Designing a minibinder against a putative succinylglutamate desuccinylase/aspartoacylase from Bacteroidota

Target sequence: MMERIIQQFDYLIDLHTASFGRINSYYIRANMKGKVASRMSNLQNADIILSNQGADGTLRSAATDMGIHAITSELGDPNRFQKGMISSGLEGIFNVMIDLGMIKGTIVPPAAPPVLCGRSYWIYANEGGVLEVLPNIVDEIKKGQKIAVTKNIFGDVAKEYFAPGDGVVIGKSVHPINQTGGRILHLGIREAF

Starting binder: MDSSSLGLLLKKEKRRPLKISARGLQEFMDKLEEILEKFAKDDKKKYPDDFIYVSELIEEFFK

Modelled complex:
Amino acid sequence: MMERIIQQFDYLIDLHTASFGRINSYYIRANMKGKVASRMSNLQNADIILSNQGADGTLRSAATDMGIHAITSELGDPNRFQKGMISSGLEGIFNVMIDLGMIKGTIVPPAAPPVLCGRSYWIYANEGGVLEVLPNIVDEIKKGQKIAVTKNIFGDVAKEYFAPGDGVVIGKSVHPINQTGGRILHLGIREAF
Amino acid sequence: MDSSSLGLLLKKEKRRPLKISARGLQEFMDKLEEILEKFAKDDKKKYPDDFIYVSELIEEFFK
Repeated sequence: MMERIIQQFDYLIDLHTASFGRINSYYIRANMKGKVASRMSNLQNADIILSNQGADGTLRSAATDMGIHAITSELGDPNRFQKGMISSGLEGIFNVMIDLGMIKGTIVPPAAPPVLCGRSYWIYANEGGVLEVLPNIVDEIKKGQKIAVTKNIFGDVAKEYFAPGDGVVIGKSVHPINQTGGRILHLGIREAF
Repeated sequence: MDSSSLGLLLKKEKRRPLKISARGLQEFMDKLEEILEKFAKDDKKKYPDDFIYVSELIEEFFK
């Protein structure tokens, strides 16, 4: 039933917010090899575009299988650290509506080109402790750069983490609780796609 | 946790620019902003189907 209703539409913008304890840049996930998805993504004026085909079980993937042109927009956490994310998301939605001829208006161009990433990965903690993640979202990272420390309850450094490669910070943990397997930093990799 | 999403569905049903007044467009923009603000501040309980049908919503503002 839901699939029959969704199939009546041509386009999907799947909005997400960051999970508890993490913040994201304003970024897009889309298959940038698709002409329509690429156009929709570029109209968002996001900080970062991560190109991939989408994982099975996602709404974006399901919509794509039904012939719907779909992108995912990560608005991040709109709390005090990401003020303006709602305005940025609205600009992206309105740009698409203008481009599709749904409303009249002037498409707002990006202030700067987005960082284009062909893949990404999370860096994980391998010890528990109080986590401090050093870079900010959208920062450029160089291989070997110190990106995080864990501290014991006395404030002593217990572990240091270093970037395994160059990249851009897509998202980061901001929750002080950390355990083995906890997420630290989401790094986007500039690659052709 | 991974279901904090809101799907915006659009349709190019008309094939031409919508005839909407400047006032109607502003009211639509204000409504969409309100929806996004609630989504961003609240959990998904307020959007049980996790979708907004944008092409149908804007029709409420034709005048």

All structures and binding effects here are computed, and only experiments could confirm them.

1. What do L8Y and L9F do to the starting binder? Computed binding drops sharply. The binder's L8 pairs its backbone with target I13 and rests against target L15 and I93, while its L9 meets target I6, F9 and L12. Larger rings might crowd this strand, but the variant has no reliable placement to show it.

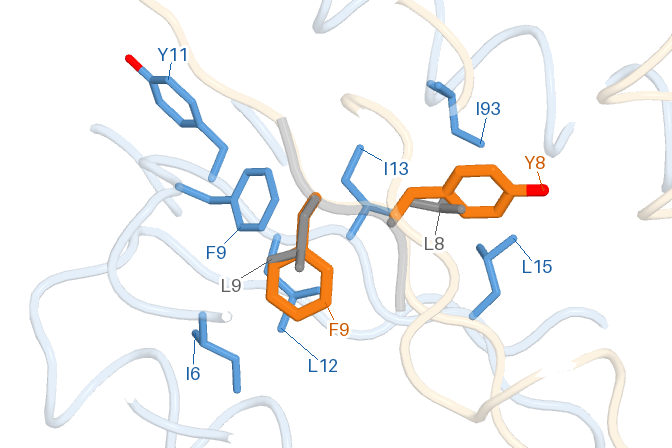
L8Y and L9F near target I6, F9, L12, I13, L15 and I93, with old side chains gray, new ones orange and the target's residues blue. Throughout, dashed lines are the polar contacts of just the one model drawn; only those that persist from model to model count as bonds in the text.

2. How do K11E and K12Y fare? The modelled interaction gets weaker. The binder's K11 hydrogen-bonds to the backbone of target Q8, and the backbone of its K12 bonds to target D10. Putting a negative charge near that aspartate could be unfavorable, though the new contacts are uncertain.

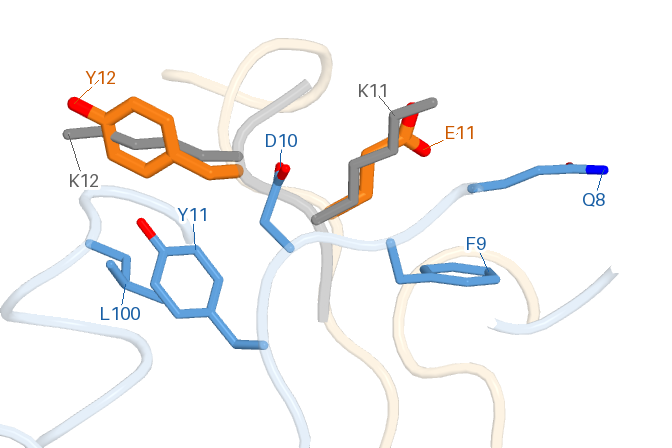
K11E and K12Y beside target Q8, F9, D10 and Y11.

3. What about L6M, L9F, K12I and F39L? Computed binding goes far down. Binder L6 and F39 both lean on target L15, and F39 also covers target H16 and T17. Leucine may cover less than the ring does, but with an uncertain pose and simultaneous changes at binder 9 and 12, the cause stays open.

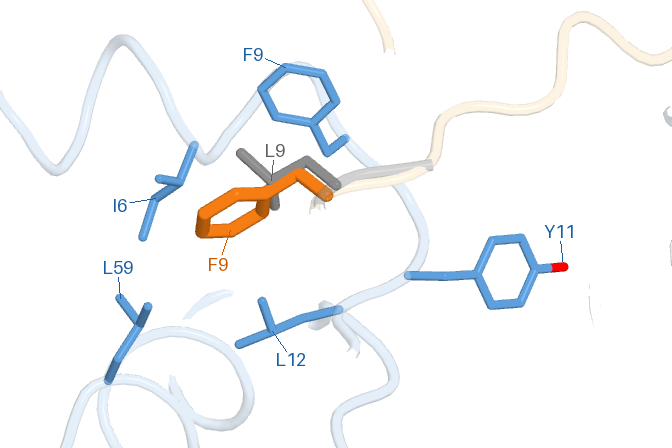
L9F among target I6, F9, Y11, L12 and L59.

4. Where do L10E, P17L, L18F and F39T lead? To a much weaker modelled interaction, with no dependable pose. Binder L10 sits against target Y11, I13 and M102, greasy surroundings where a charge is probably costly. The other swaps alter the binder's loop beside target M102 and K104 and remove its F39 ring, so they may contribute.

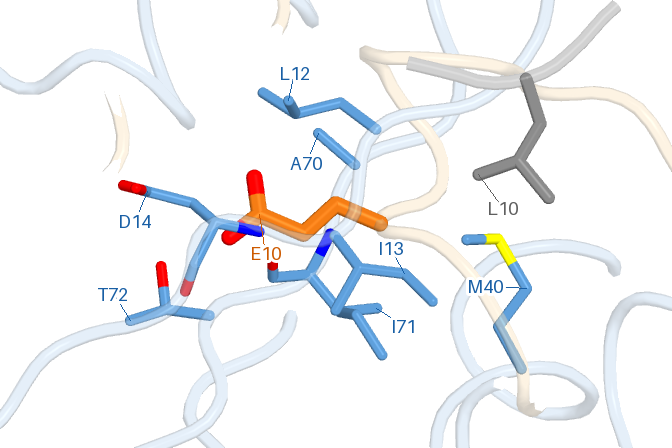
L10E, overlaid on the earlier design's pose, with target L12, I13 and D14.

5. What comes of P17N and L36F? Computed binding falls. The binder's P17 touches target K104, and its helix residue L36 fits against target I86 and L90. A looser loop or an oversized helix side chain could be responsible, but the model cannot place the variant with confidence.

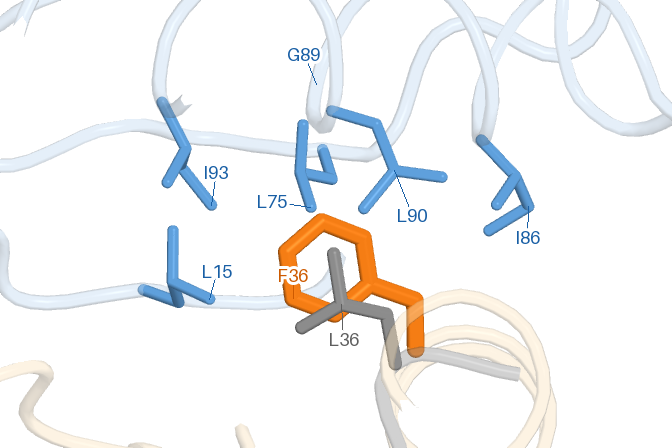
L36F near target L15, I86, L90 and I93.

6. How does the binder respond to S5R, L6P, M29I and Y53K? The modelled interaction weakens greatly, and the pose becomes uncertain. Binder L6 pairs its backbone with target L15, and proline, lacking an amide hydrogen, suits such pairing poorly. That is only one suspect, since the other swaps alter residues touching target H16, F94, I5 and F9.

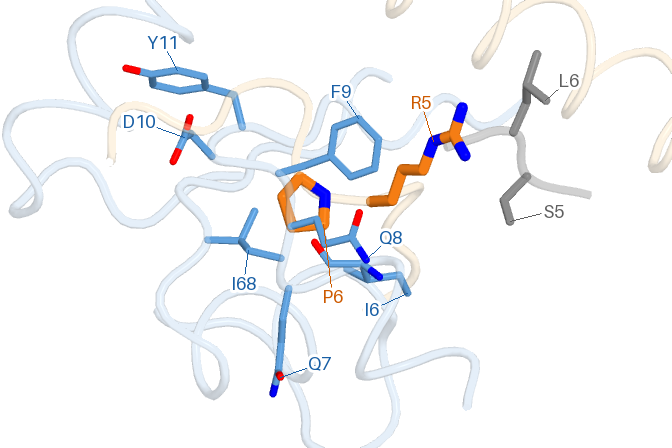
L6P and S5R, overlaid on the earlier design's pose, with target I6, Q7, Q8, F9 and D10.

7. And S5A, K12L, E33D and L36Q? A large fall in computed binding follows. Binder E33 and L36 both meet target L90, and the swaps shorten the first and make the second polar. This plausibly spoils a hydrophobic contact between helices, although no trustworthy pose confirms it. The starting design remains the current lead.

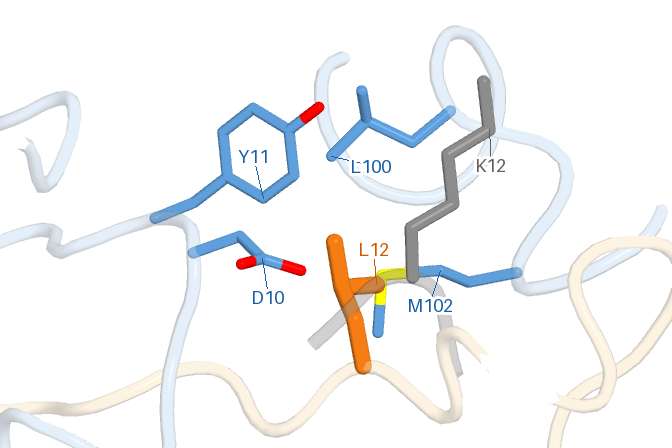
K12L beside target D10, Y11, L100 and M102.

8. What happens with V54I and S55N? The modelled interaction gets much stronger, and this becomes the current lead. Binder I54 lies against target M97 as valine did, perhaps filling the space better with its extra carbon. Binder N55 grazes target F9 as well as M102, which serine already brushed. Such small contact changes do not fully explain so large a gain.

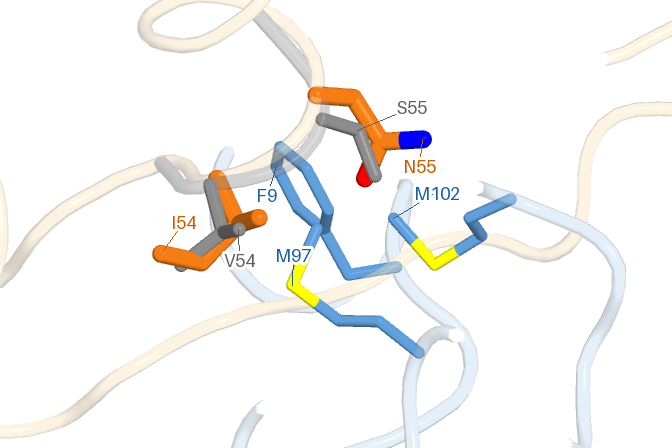
V54I and S55N with target F9, M97 and M102.

9. What is the effect of L10F, E13P, M29E and K63D? Computed binding goes up, and all four join the current lead. Binder F10 keeps the backbone bonds to target D10 and Y11 and the leucine's other contacts, while also reaching target I93, V96, M97 and L100. Binder P13 gains contact with target G101 and M102, E29 stays against target F94, and position 63 remains off the interface. Fuller hydrophobic burial is a likely reason, though no swap is tested alone.

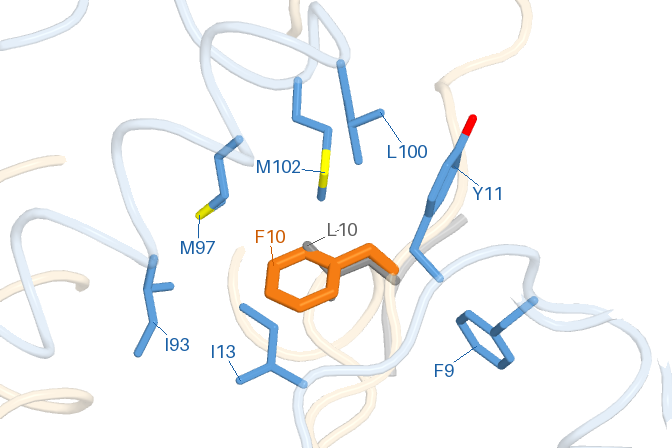
L10F among target Y11, I13, I93, M97, L100 and M102.

10. Do S3P and F62A, near the binder's ends, make a difference? The modelled interaction strengthens, so both enter the current lead. Binder S3 gives up a hydrogen bond to target H16, and neither new residue holds a steady contact. Elsewhere, binder K12 settles against target Y11 and binder D2 loses its backbone bond to target S19. The contacts offer no clear explanation.

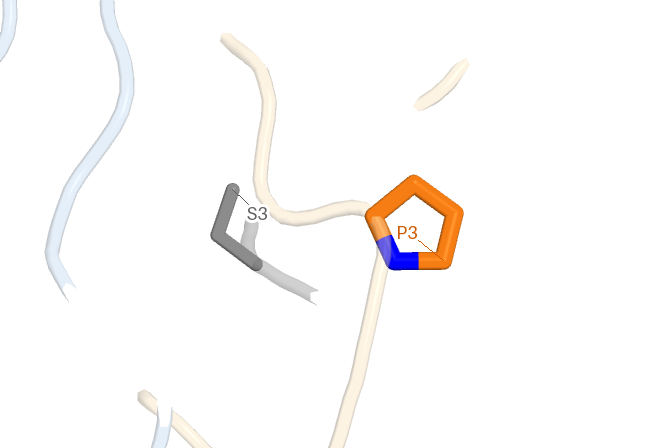
S3P, with the old binder overlaid on the new pose and no target residue close enough to draw.

11. What follows from F51Y and I58L? Computed binding holds about level, and the current lead stays. Binder Y51 keeps target I6 and L59 but loses M2, while binder L58 adds target I103 to its contact with M97. Binder P17 and L18 also let go of target K104 and M102. The gains and losses may offset each other.

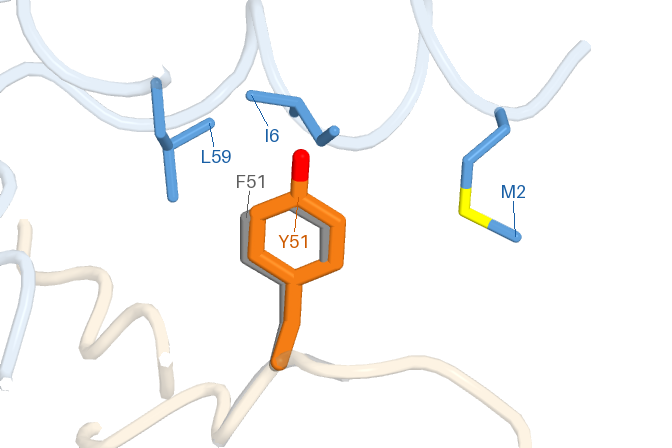
F51Y near target M2, I6 and L59.

12. How about A22P and Y53S? The modelled interaction is essentially unchanged, and neither swap is kept. Binder position 22 has no steady target contact either way. Binder S53 still meets target F9 but no longer reaches I5, and binder K11 slips off target F9. The tyrosine ring appears dispensable.

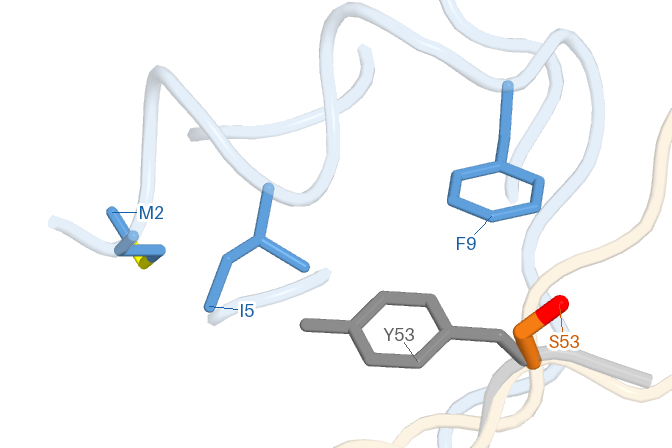
Y53S beside target M2, I5 and F9.

13. What do L9F, L18I, K41R and I58V bring? Computed binding hardly moves, leaving the current lead in place. Binder F9, I18 and V58 keep their predecessors' contacts, and R41 only skims target N79. Binder N55 nestles closer to target F9 and M102, while binder S5 and K12 lose target H16 and Y11. Phenylalanine evidently fits at binder 9 here, so it may not explain the losses in steps 1 and 3.

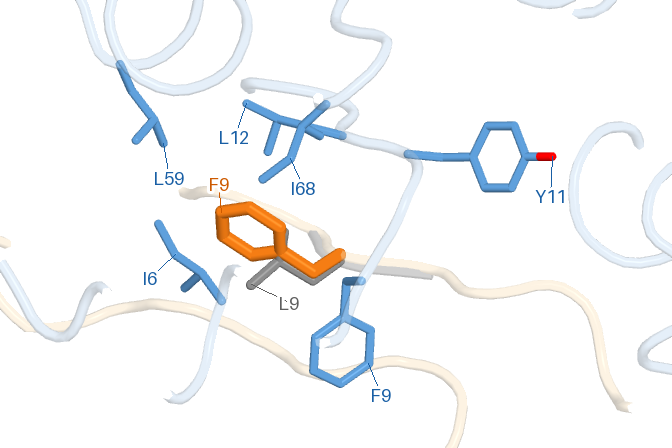
L9F surrounded by target I6, F9, Y11, L12 and L59.

14. What results from L8F, F10N, K11P and E29K? The modelled interaction becomes far weaker, and the swaps are dropped. Binder F8 loses the backbone pairing with target I13 and meets L12 instead of L15 and I93. Binder N10 loses both its backbone bonds and the ring's hydrophobic contacts, and P11 merely brushes target Q8, while K29 stays on target F94. The binder shifts, and its I20 finds target M102 and I103, which apparently cannot make up for the displaced strand.

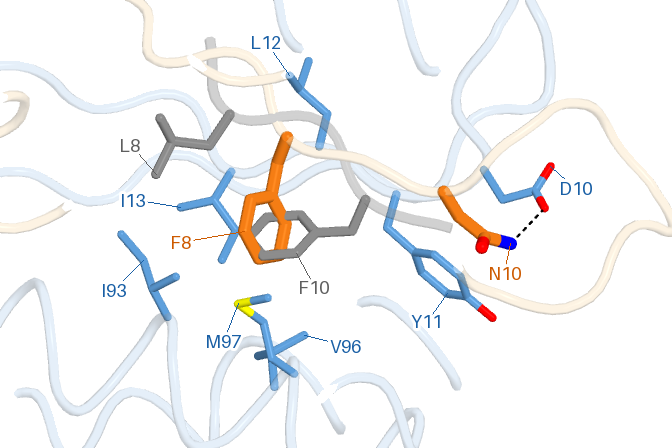
F10N and L8F near target D10, Y11, L12, I13, I93 and M97.

15. What changes with L36I and Y53S? Computed binding stays about the same, as does the current lead. Binder I36 keeps target I86 and trades L90 for L15, suggesting that either aliphatic shape serves. Binder S53 again retains target F9 and loses I5.

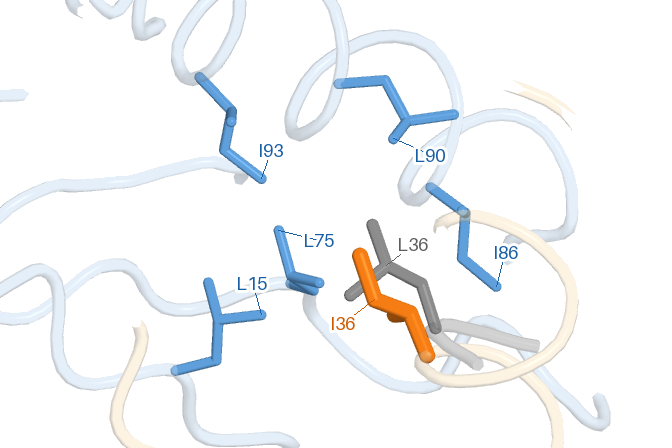
L36I among target L15, I86, L90 and I93.

The best design overall comes from step 10 and carries S3P, L10F, E13P, M29E, V54I, S55N, F62A and K63D. Its interface is modelled with confidence, and its predicted binding is far stronger than the starting binder's.

Final binder: MDPSSLGLLFKKPKRRPLKISARGLQEFEDKLEEILEKFAKDDKKKYPDDFIYINELIEEFAD

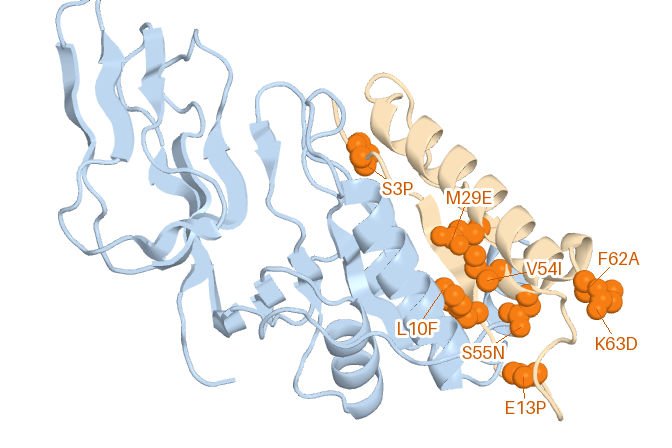
The final complex, with the target pale blue, the binder pale orange and side chains that differ from the start as orange spheres.

The predictions favor a binder strand whose positions 6, 8 and 10 pair backbones with target L15, I13, Y11 and D10. They favor leucine at binder 6 and 8, leucine or phenylalanine at 9, and phenylalanine at 10, reaching the hydrophobic patch around target I93, M97 and M102. Isoleucine at binder 54, together with asparagine at 55, suits the same neighborhood, and proline at 13 adds contact with target G101 and M102.

Along the binder's first helix, the predictions favor hydrophobic residues at 25, 28, 32 and 36 facing target I86, L90, F94 and M97, with F39 over target L15 to T17. Binder 53 and 58 look more forgiving. The changes to avoid are proline in the paired strand, aromatic rings at binder 8, polar residues at 10 or 36, and smaller side chains at 39, though each was tested only alongside other swaps.